Target, a PRD domain-containing protein from Erysipelotrichaceae: MIYYINVFNIQNIVYCINEEGIMKPLLLERLDILHSAKLIDEEVIAFCNKVVNYFFEQSSEWPQENMEIFITHLAMAASRSKKGEVENSVDAAIIASLKQESVYDEAKGILDSILRLTMIEFPKPEIDLLLIHICNMCKIKKGEFK

Starting antibody Fv: VH: QVQLKESGPGLVAPSQSLSITCTVSGFSLTSNSVNWVRQPPGKGLEWLGMIYADGSTSYNSALKSRLSISKDNSKSQVFLKMNSLHTDDTARYYCARELDTALDYWGQGTTLTVSS VL: DIQMTQSPASLSASVGETVTITCRASGNIYKDIAWYQQKQGKSPQLLVYYAKKLADGVPSRFSGSGSGTQYSLKINSLQPEDFGSYYCQHSSSRPYTFGGGTKLEIK

Structure prediction before any mutation:
């Protein structure tokens, strides 16, 4: 009984979150928290706000949870890149596998478009991680993980 | 170089359906969203809905049961359809490109008169 | 849905005066607001987006400001070509909504 009640309540919260117009404010609130905590600066939050707008122009069907994870990762990756911090390289086999995905061209186009919104130079490991996230979101949007 | 142009029937009877075509040039519908906005004579602007780059849509809540937006990417055309027309649907209808969530280029608009 | 309350509905001013038009949103719109100018018989034209960024070719006498739920468009030193109607529009959530408009007339 308690399990069913909790699952039902979680589903109701997801429906409210996934309504049109609620998703963007949640992303912007998350970015404001990072900025207030001084984890990202004015340049990074301005870039991320542009990226949020870009995604909202591309589709109404982005998965909320994955978008929250991606935007948080992007903000922190931009902050690291500005500091010259380097992440571990992504396995070349993983990147080669991504190029075989049916969504690869779409995901690469999105990545190129969002990187044009900033002068911040991302090192290749960060670019590769961003691509992995975008590919995953594109698959979910297309229903390939249903 | 970015251009949008609306074309529609001009005059339609009540209870009939509206179909307006927005033909675009200077940008790609696979990369950009397009919005529809109307303006009744002497009144303000009303957002009708939009079609996203991926072909998904969002609509004005009060009108969504009567609206349908679709597109043909290869023809650079966006289509607005509205059913069950009322005289209150008399307005100038615009399509507009969206960039950075602002409507940066607008068509000239086309006038629809709903009259018997 | 977010409602946009725009004021004043009409405004008379002389060339050279400074005017301010305001919009109040029914909830936080995180600076996702644009301002449009519409001259009689013409399509709307984008003036300001993201609360304060001027669109290309817009004169610097136009400025936007605000945060949260309160936003303003200021027009310094009015010119004859500035008379017409002005609209705010939020884009923080779907559906998008416009303010009721402000008609700016020559005094």
């Amino acid at each position: 009984m308690i399990y069913y009640i909790n699952v039902f309540n979680i589903q109701n919260i997801v429906y409210c979150i996934n309504e049109e117009g609620i998703m963007k404010p949640l992303l912007l609130e998350r970015l404001d928290i990072l900025h207030s905590a001084k984890l990202i600066d004015e340049e990074v939050i301005a870039f991320c706000n542009k990226v949020v707008n870009y995604f909202f122009e591309q589709s109404s069907e982005w998965p909320q949870e994955n978008m929250e994870i991606f935007i948080t990762h992007l903000a922190m990756a931009a902050s690291r890149s500005k500091k010259g911090e380097v992440e571990n390289s992504v396995d070349a086999a993983i990147i080669a596998s991504l190029k075989q995905e049916s969504v690869y061209d779409e995901a690469k186009g999105i990545l190129d478009s969002i990187l044009r919104l900033t002068m911040i130079e991302f090192p290749k490991p960060e670019i590769d991680l961003l691509l992995i996230h975008i590919c995953n979101m594109c698959k979910i949007k297309k229903g390939e993980f249903k | 170089q970015v251009q949008l142009k609306e074309s529609g029937p001009g005059l339609v009877a009540p209870s009939q359906s509206l179909s307006i075509t927005c033909t675009v040039s200077g940008f790609s519908l696979t990369s950009n969203s397009v919005n529809w906005v109307r303006q009744p004579p002497g009144k303000g602007l009303e957002w009708l809905g939009m079609i996203y780059a991926d072909g998904s849509t969002s609509y004005n809540s009060a009108l969504k049961s009567r609206l349908s937006i679709s597109k043909d990417n290869s023809k650079s055309q966006v289509f607005l359809k509205m059913n069950s027309l009322h005289t209150d649907d008399t307005a100038r209808y615009y399509c507009a490109r969206e960039l950075d969530t602002a409507l940066d280029y607008w068509g000239q608009g086309t006038t629809l008169t709903v009259s018997s | 849905d977010i409602q946009m309350t725009q004021s004043p509905a009409s405004l008379s001013a002389s060339v050279g005066e400074t005017v301010t038009i305001t919009c109040r949103a029914s909830g936080n719109i995180y600076k996702d607001i644009a301002w449009y100018q519409q001259k009689q018989g013409k399509s709307p034209q984008l003036l300001v987006y993201y609360a304060k960024k001027l669109a290309d070719g817009v004169p610097s006498r136009f400025s936007g400001s605000g945060s949260g739920t309160q936003y303003s468009l200021k027009i310094n030193s009015l010119q004859p070509e500035d008379f017409g109607s002005y609209y705010c529009q939020h884009s923080s959530s779907r559906p998008y909504t416009f303010g009721g408009g402000t008609k700016l007339e020559i005094k």

The site is mostly helical, covering target residues E20 to D32, E42 to Q58 and K141, plus loop residues S59 and S60. Numbering runs sequentially along each chain. Every structure here, and every rise, fall or tie in affinity, is computed rather than measured.

## Heavy-chain D100N

Q: What does heavy-chain D100N do in CDR-H3?

A: Predicted affinity decreases. Aspartate hydrogen-bonds to target N53 and, through its backbone, to target E57. Asparagine keeps only the backbone bond, suggesting that the charged carboxylate is the better partner for N53.

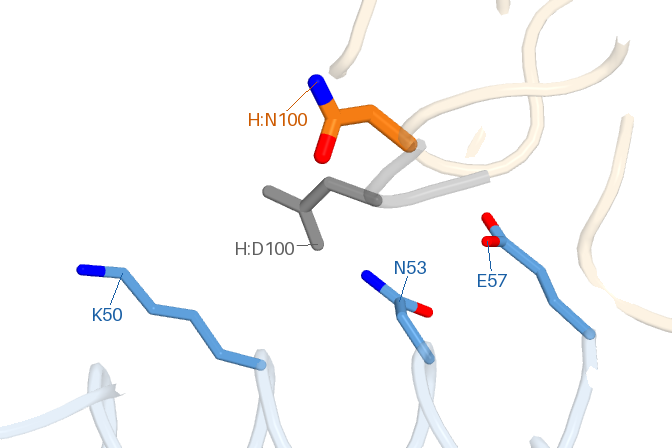
Heavy-chain D100N near target K50, N53 and E57, with the old side chain gray, the new one orange and target residues blue. Throughout, dashed lines are the polar contacts of just the one model drawn; the text follows the consensus of the predictions, so the two can differ.

## Heavy-chain D54N

Q: How does heavy-chain D54N fare in CDR-H2?

A: Predicted affinity decreases sharply, and the candidate cannot be placed reliably. Aspartate hydrogen-bonds to target S59 and the Q58 backbone and forms a salt bridge with K141. Neutral asparagine cannot make that bridge, which probably outweighs any relief from repulsion by target E61.

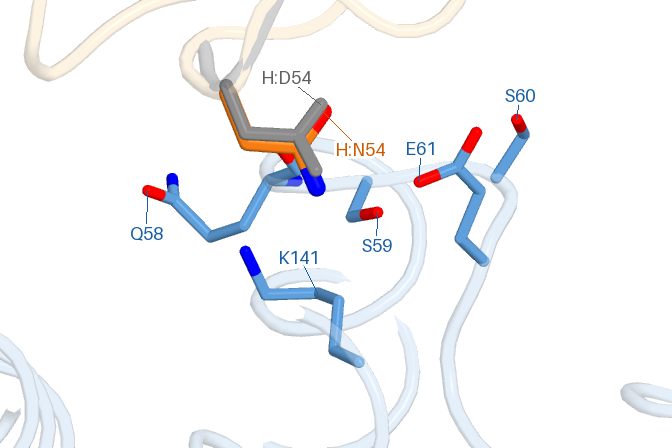
Heavy-chain D54N laid onto the earlier pose, with target Q58, S59, S60, E61 and K141.

## Heavy-chain D54A and light-chain Y50W

Q: What if heavy-chain D54A joins light-chain Y50W?

A: There is a large decrease in predicted affinity, with no dependable pose. Alanine removes the carboxylate facing target K141, while tryptophan replaces a CDR-L2 tyrosine that hydrogen-bonds to target N49. Losing the charge could be enough, given D54N, but the swaps cannot be separated.

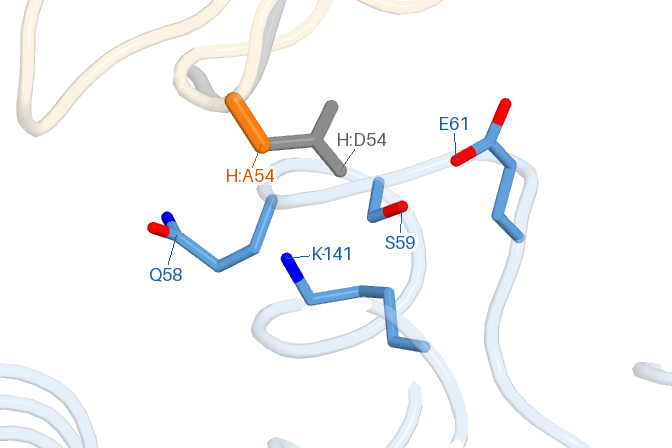
Heavy-chain D54A laid onto the earlier pose, with target Q58, S59, E61 and K141.

## Heavy-chain D100L

Q: What comes of heavy-chain D100L?

A: Predicted affinity probably decreases. Leucine rests against target N53 instead of hydrogen-bonding to it, and heavy-chain A53 loses its backbone bond with target E57. As with asparagine, the missing bond to N53 may matter.

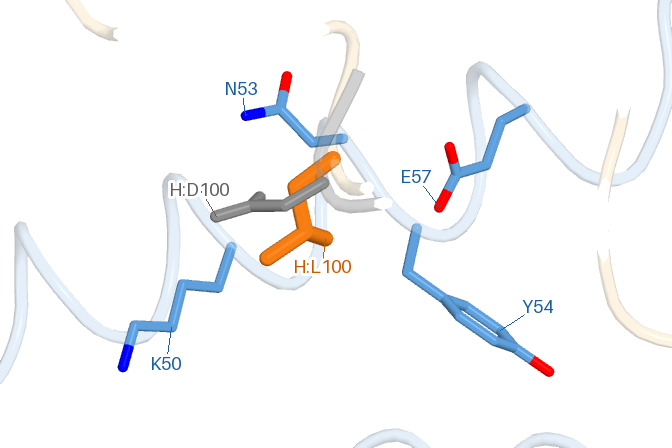
Heavy-chain D100L with target K50, N53, Y54 and E57.

## Light-chain Y50R

Q: How does light-chain Y50R compare?

A: Predicted affinity is essentially unchanged. Arginine gives up the hydrogen bond to target N49 and only grazes N49 and N53, while two heavy-chain contacts also lapse. The tyrosine's bond seems dispensable, but the starting sequence remains the working design.

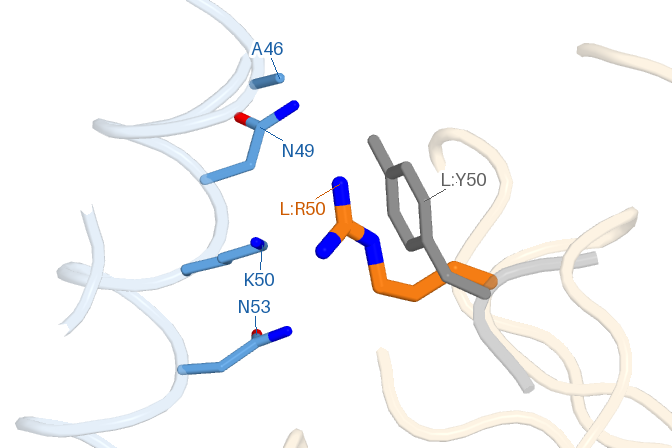
Light-chain Y50R with target A46, N49, K50 and N53.

## Light-chain D32G and R94F

Q: What happens with light-chain D32G and R94F together?

A: Predicted affinity decreases steeply, and no trustworthy pose emerges. Glycine removes a CDR-L1 salt bridge to target K24, and phenylalanine replaces a CDR-L3 arginine lying against target F56. Either swap, or both, could be responsible.

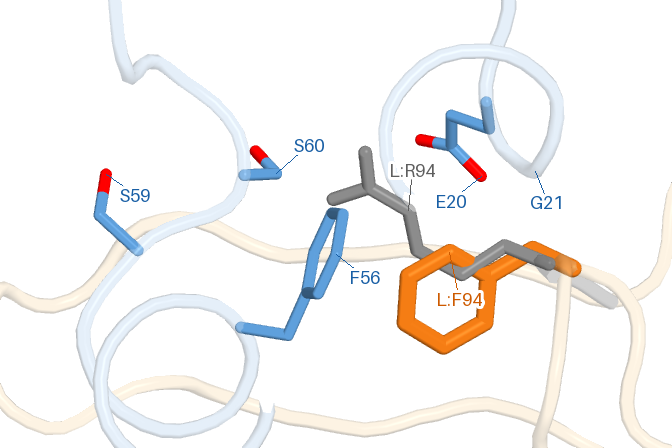
Light-chain R94F laid onto the earlier pose, with target E20, G21, F56, S59 and S60.

## Light-chain R94H

Q: What about light-chain R94H alone?

A: It decreases predicted affinity. Histidine trades contact with target F56 for a hydrogen bond to the target E20 backbone. Light-chain Y30 and Y50 also gain contacts, so the interface offers no clear explanation, though arginine's reach or charge may help.

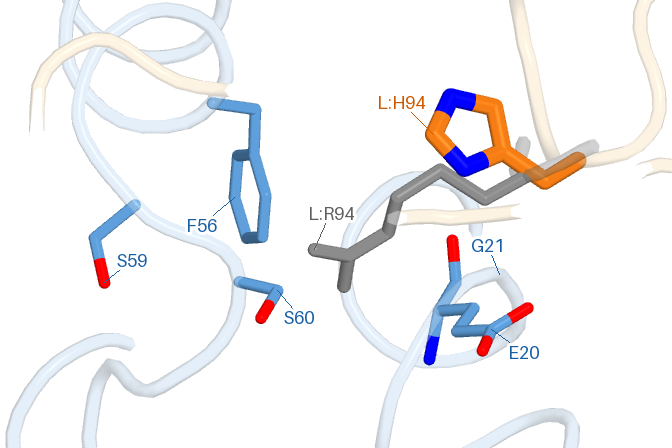
Light-chain R94H with target E20, G21, F56, S59 and S60.

## Heavy-chain S33A and Y52H

Q: What follows from heavy-chain S33A with Y52H?

A: Predicted affinity increases, and this becomes the working design. In CDR-H1, alanine only brushes target E57, as serine did. In CDR-H2, tyrosine lay along target F56 to S60; the smaller histidine hydrogen-bonds to the F56 backbone and still touches S59 and S60. Heavy-chain D54 no longer sits close to the like-charged target E61, and the light chain gains hydrogen bonds to target E29 and N53. Neither swap can be credited alone.

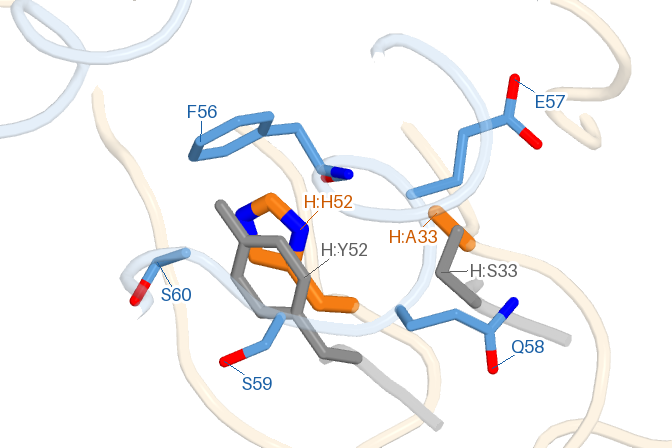
Heavy-chain Y52H and S33A with target F56 through S60.

## Heavy-chain S56N and light-chain S92M

Q: How do heavy-chain S56N and light-chain S92M do together?

A: Predicted affinity decreases greatly, leaving the pose uncertain. Heavy-chain S56 makes two hydrogen bonds with target S60, while light-chain S92 skims target K24, P25 and L28. Both replacements are larger, so crowding at either position is plausible.

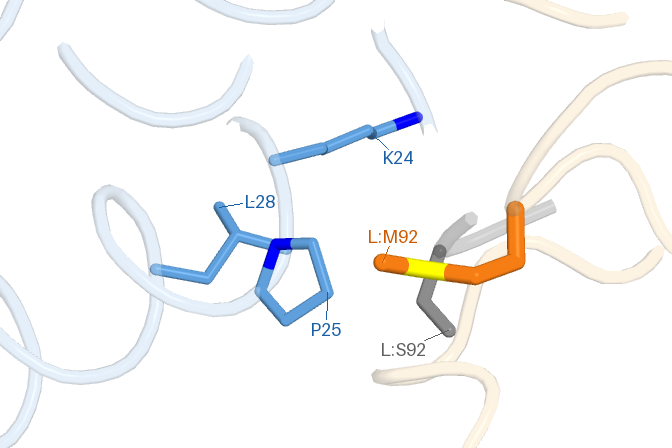
Light-chain S92M with target K24, P25 and L28.

## Light-chain D32N

Q: What is the effect of light-chain D32N?

A: Predicted affinity increases, and the swap is carried forward. Asparagine gives up the salt bridge with target K24 but keeps a hydrogen bond to N53 and adds one to N49. Its amide both donates and accepts hydrogen bonds, which may suit these two asparagines. Heavy-chain D100 also recovers its bond to target N53, while light-chain Y30 and Y50 each lose one.

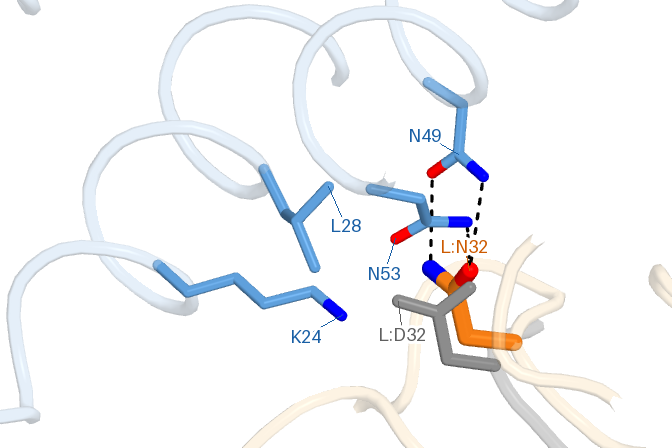
Light-chain D32N with target K24, L28, N49 and N53.

## Light-chain Y30S

Q: Where does light-chain Y30S lead?

A: To a large decrease in predicted affinity, without a credible pose. This CDR-L1 tyrosine covers target L28, E29 and D32, and serine is probably too small to span that helical surface.

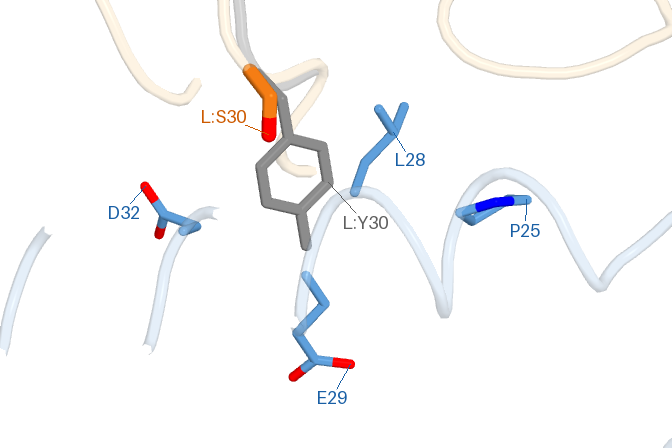
Light-chain Y30S laid onto the earlier pose, with target P25, L28, E29 and D32.

## Heavy-chain L99I

Q: What does heavy-chain L99I change?

A: Predicted affinity holds about level, and the swap is not kept. Both of these hydrophobic side chains hardly reach target E57, so their different branching seems to matter little.

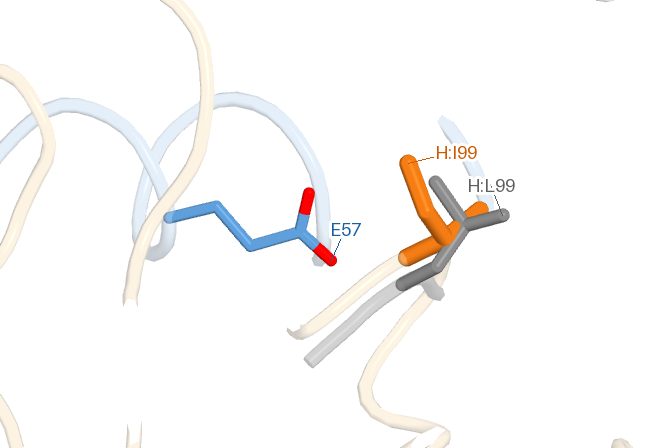
Heavy-chain L99I with target E57.

## Heavy-chain E98M

Q: How does heavy-chain E98M turn out?

A: Predicted affinity increases, giving a new working design. This CDR-H3 glutamate presses against target E57, placing two negative charges together. Methionine keeps the contact without the charge, probably relieving repulsion.

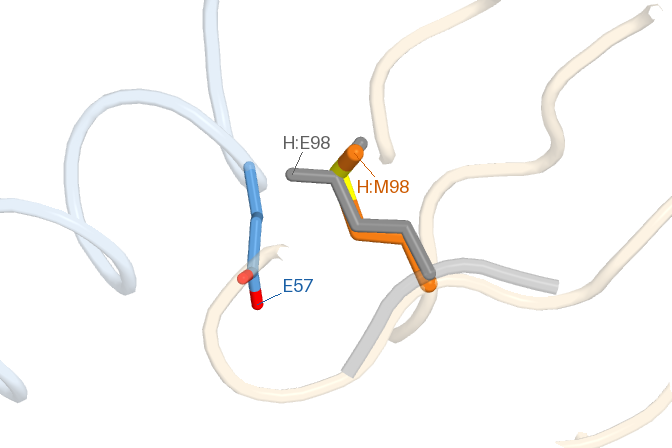
Heavy-chain E98M with target E57.

## Heavy-chain A53H

Q: What results from heavy-chain A53H?

A: A decrease in predicted affinity. Histidine keeps alanine's backbone bond with target E57 and adds one with Q58. However, heavy-chain S31 and D54 lose contacts with Q58, and heavy-chain A33 with E57. The bulkier ring may displace its neighbors.

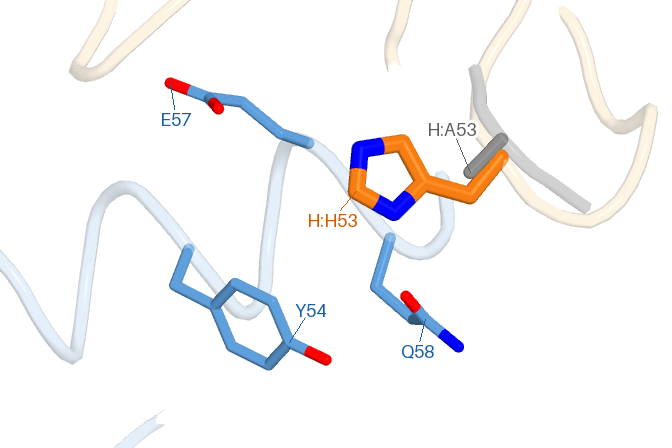
Heavy-chain A53H with target Y54, E57 and Q58.

## Heavy-chain H52F

Q: What does heavy-chain H52F do?

A: Predicted affinity stays about the same, so histidine remains. Phenylalanine loses the bond to the target F56 backbone but lies along F56 to S60, as tyrosine did. Broader packing may compensate, which suggests that histidine's bond is not essential.

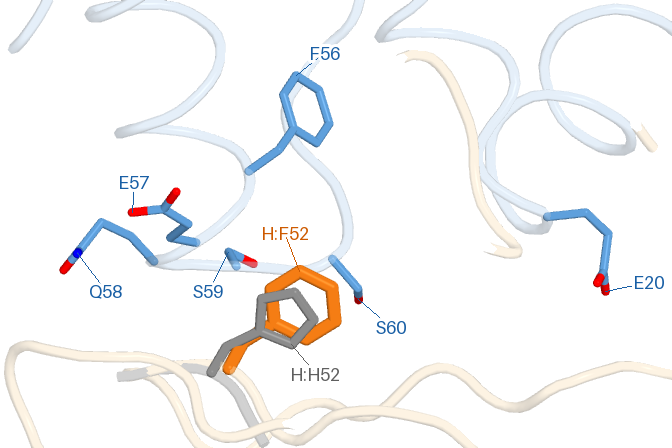
Heavy-chain H52F with target E20 and F56 through S60.

## The resulting design

The best design carries heavy-chain S33A, Y52H and E98M with light-chain D32N. Its predicted affinity is far above the start's, and its interface is modelled with confidence.

Final sequence: VH: QVQLKESGPGLVAPSQSLSITCTVSGFSLTSNAVNWVRQPPGKGLEWLGMIHADGSTSYNSALKSRLSISKDNSKSQVFLKMNSLHTDDTARYYCARMLDTALDYWGQGTTLTVSS VL: DIQMTQSPASLSASVGETVTITCRASGNIYKNIAWYQQKQGKSPQLLVYYAKKLADGVPSRFSGSGSGTQYSLKINSLQPEDFGSYYCQHSSSRPYTFGGGTKLEIK

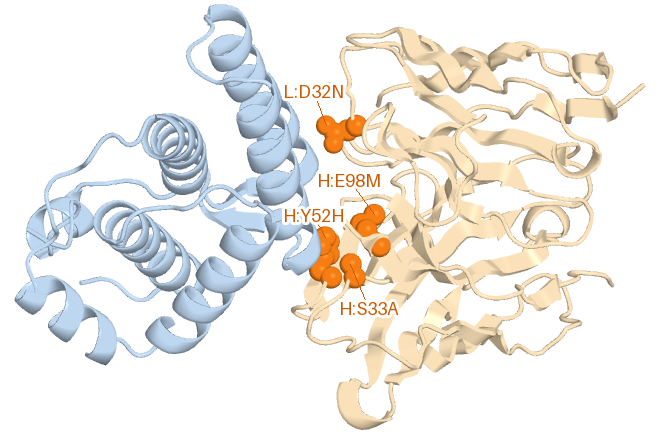
The final complex, with the target pale blue, the binder pale orange and changed side chains as orange spheres.

## What this target wants

On the heavy chain, the predictions favor aspartate at 54, facing target K141 and S59, and at 100, facing target N53. Beside target E57, they prefer neutral methionine to glutamate at 98. Position 53 does better small, while 52 accepts histidine or phenylalanine alongside alanine at 33.

On the light chain, they favor a broad tyrosine at 30 over the target L28 helix, asparagine at 32 between target N49 and N53, and arginine over histidine at 94. Position 50 appears more forgiving.

They argue against neutralizing either heavy-chain aspartate, shrinking light-chain Y30, or enlarging heavy-chain S56 and light-chain S92 together.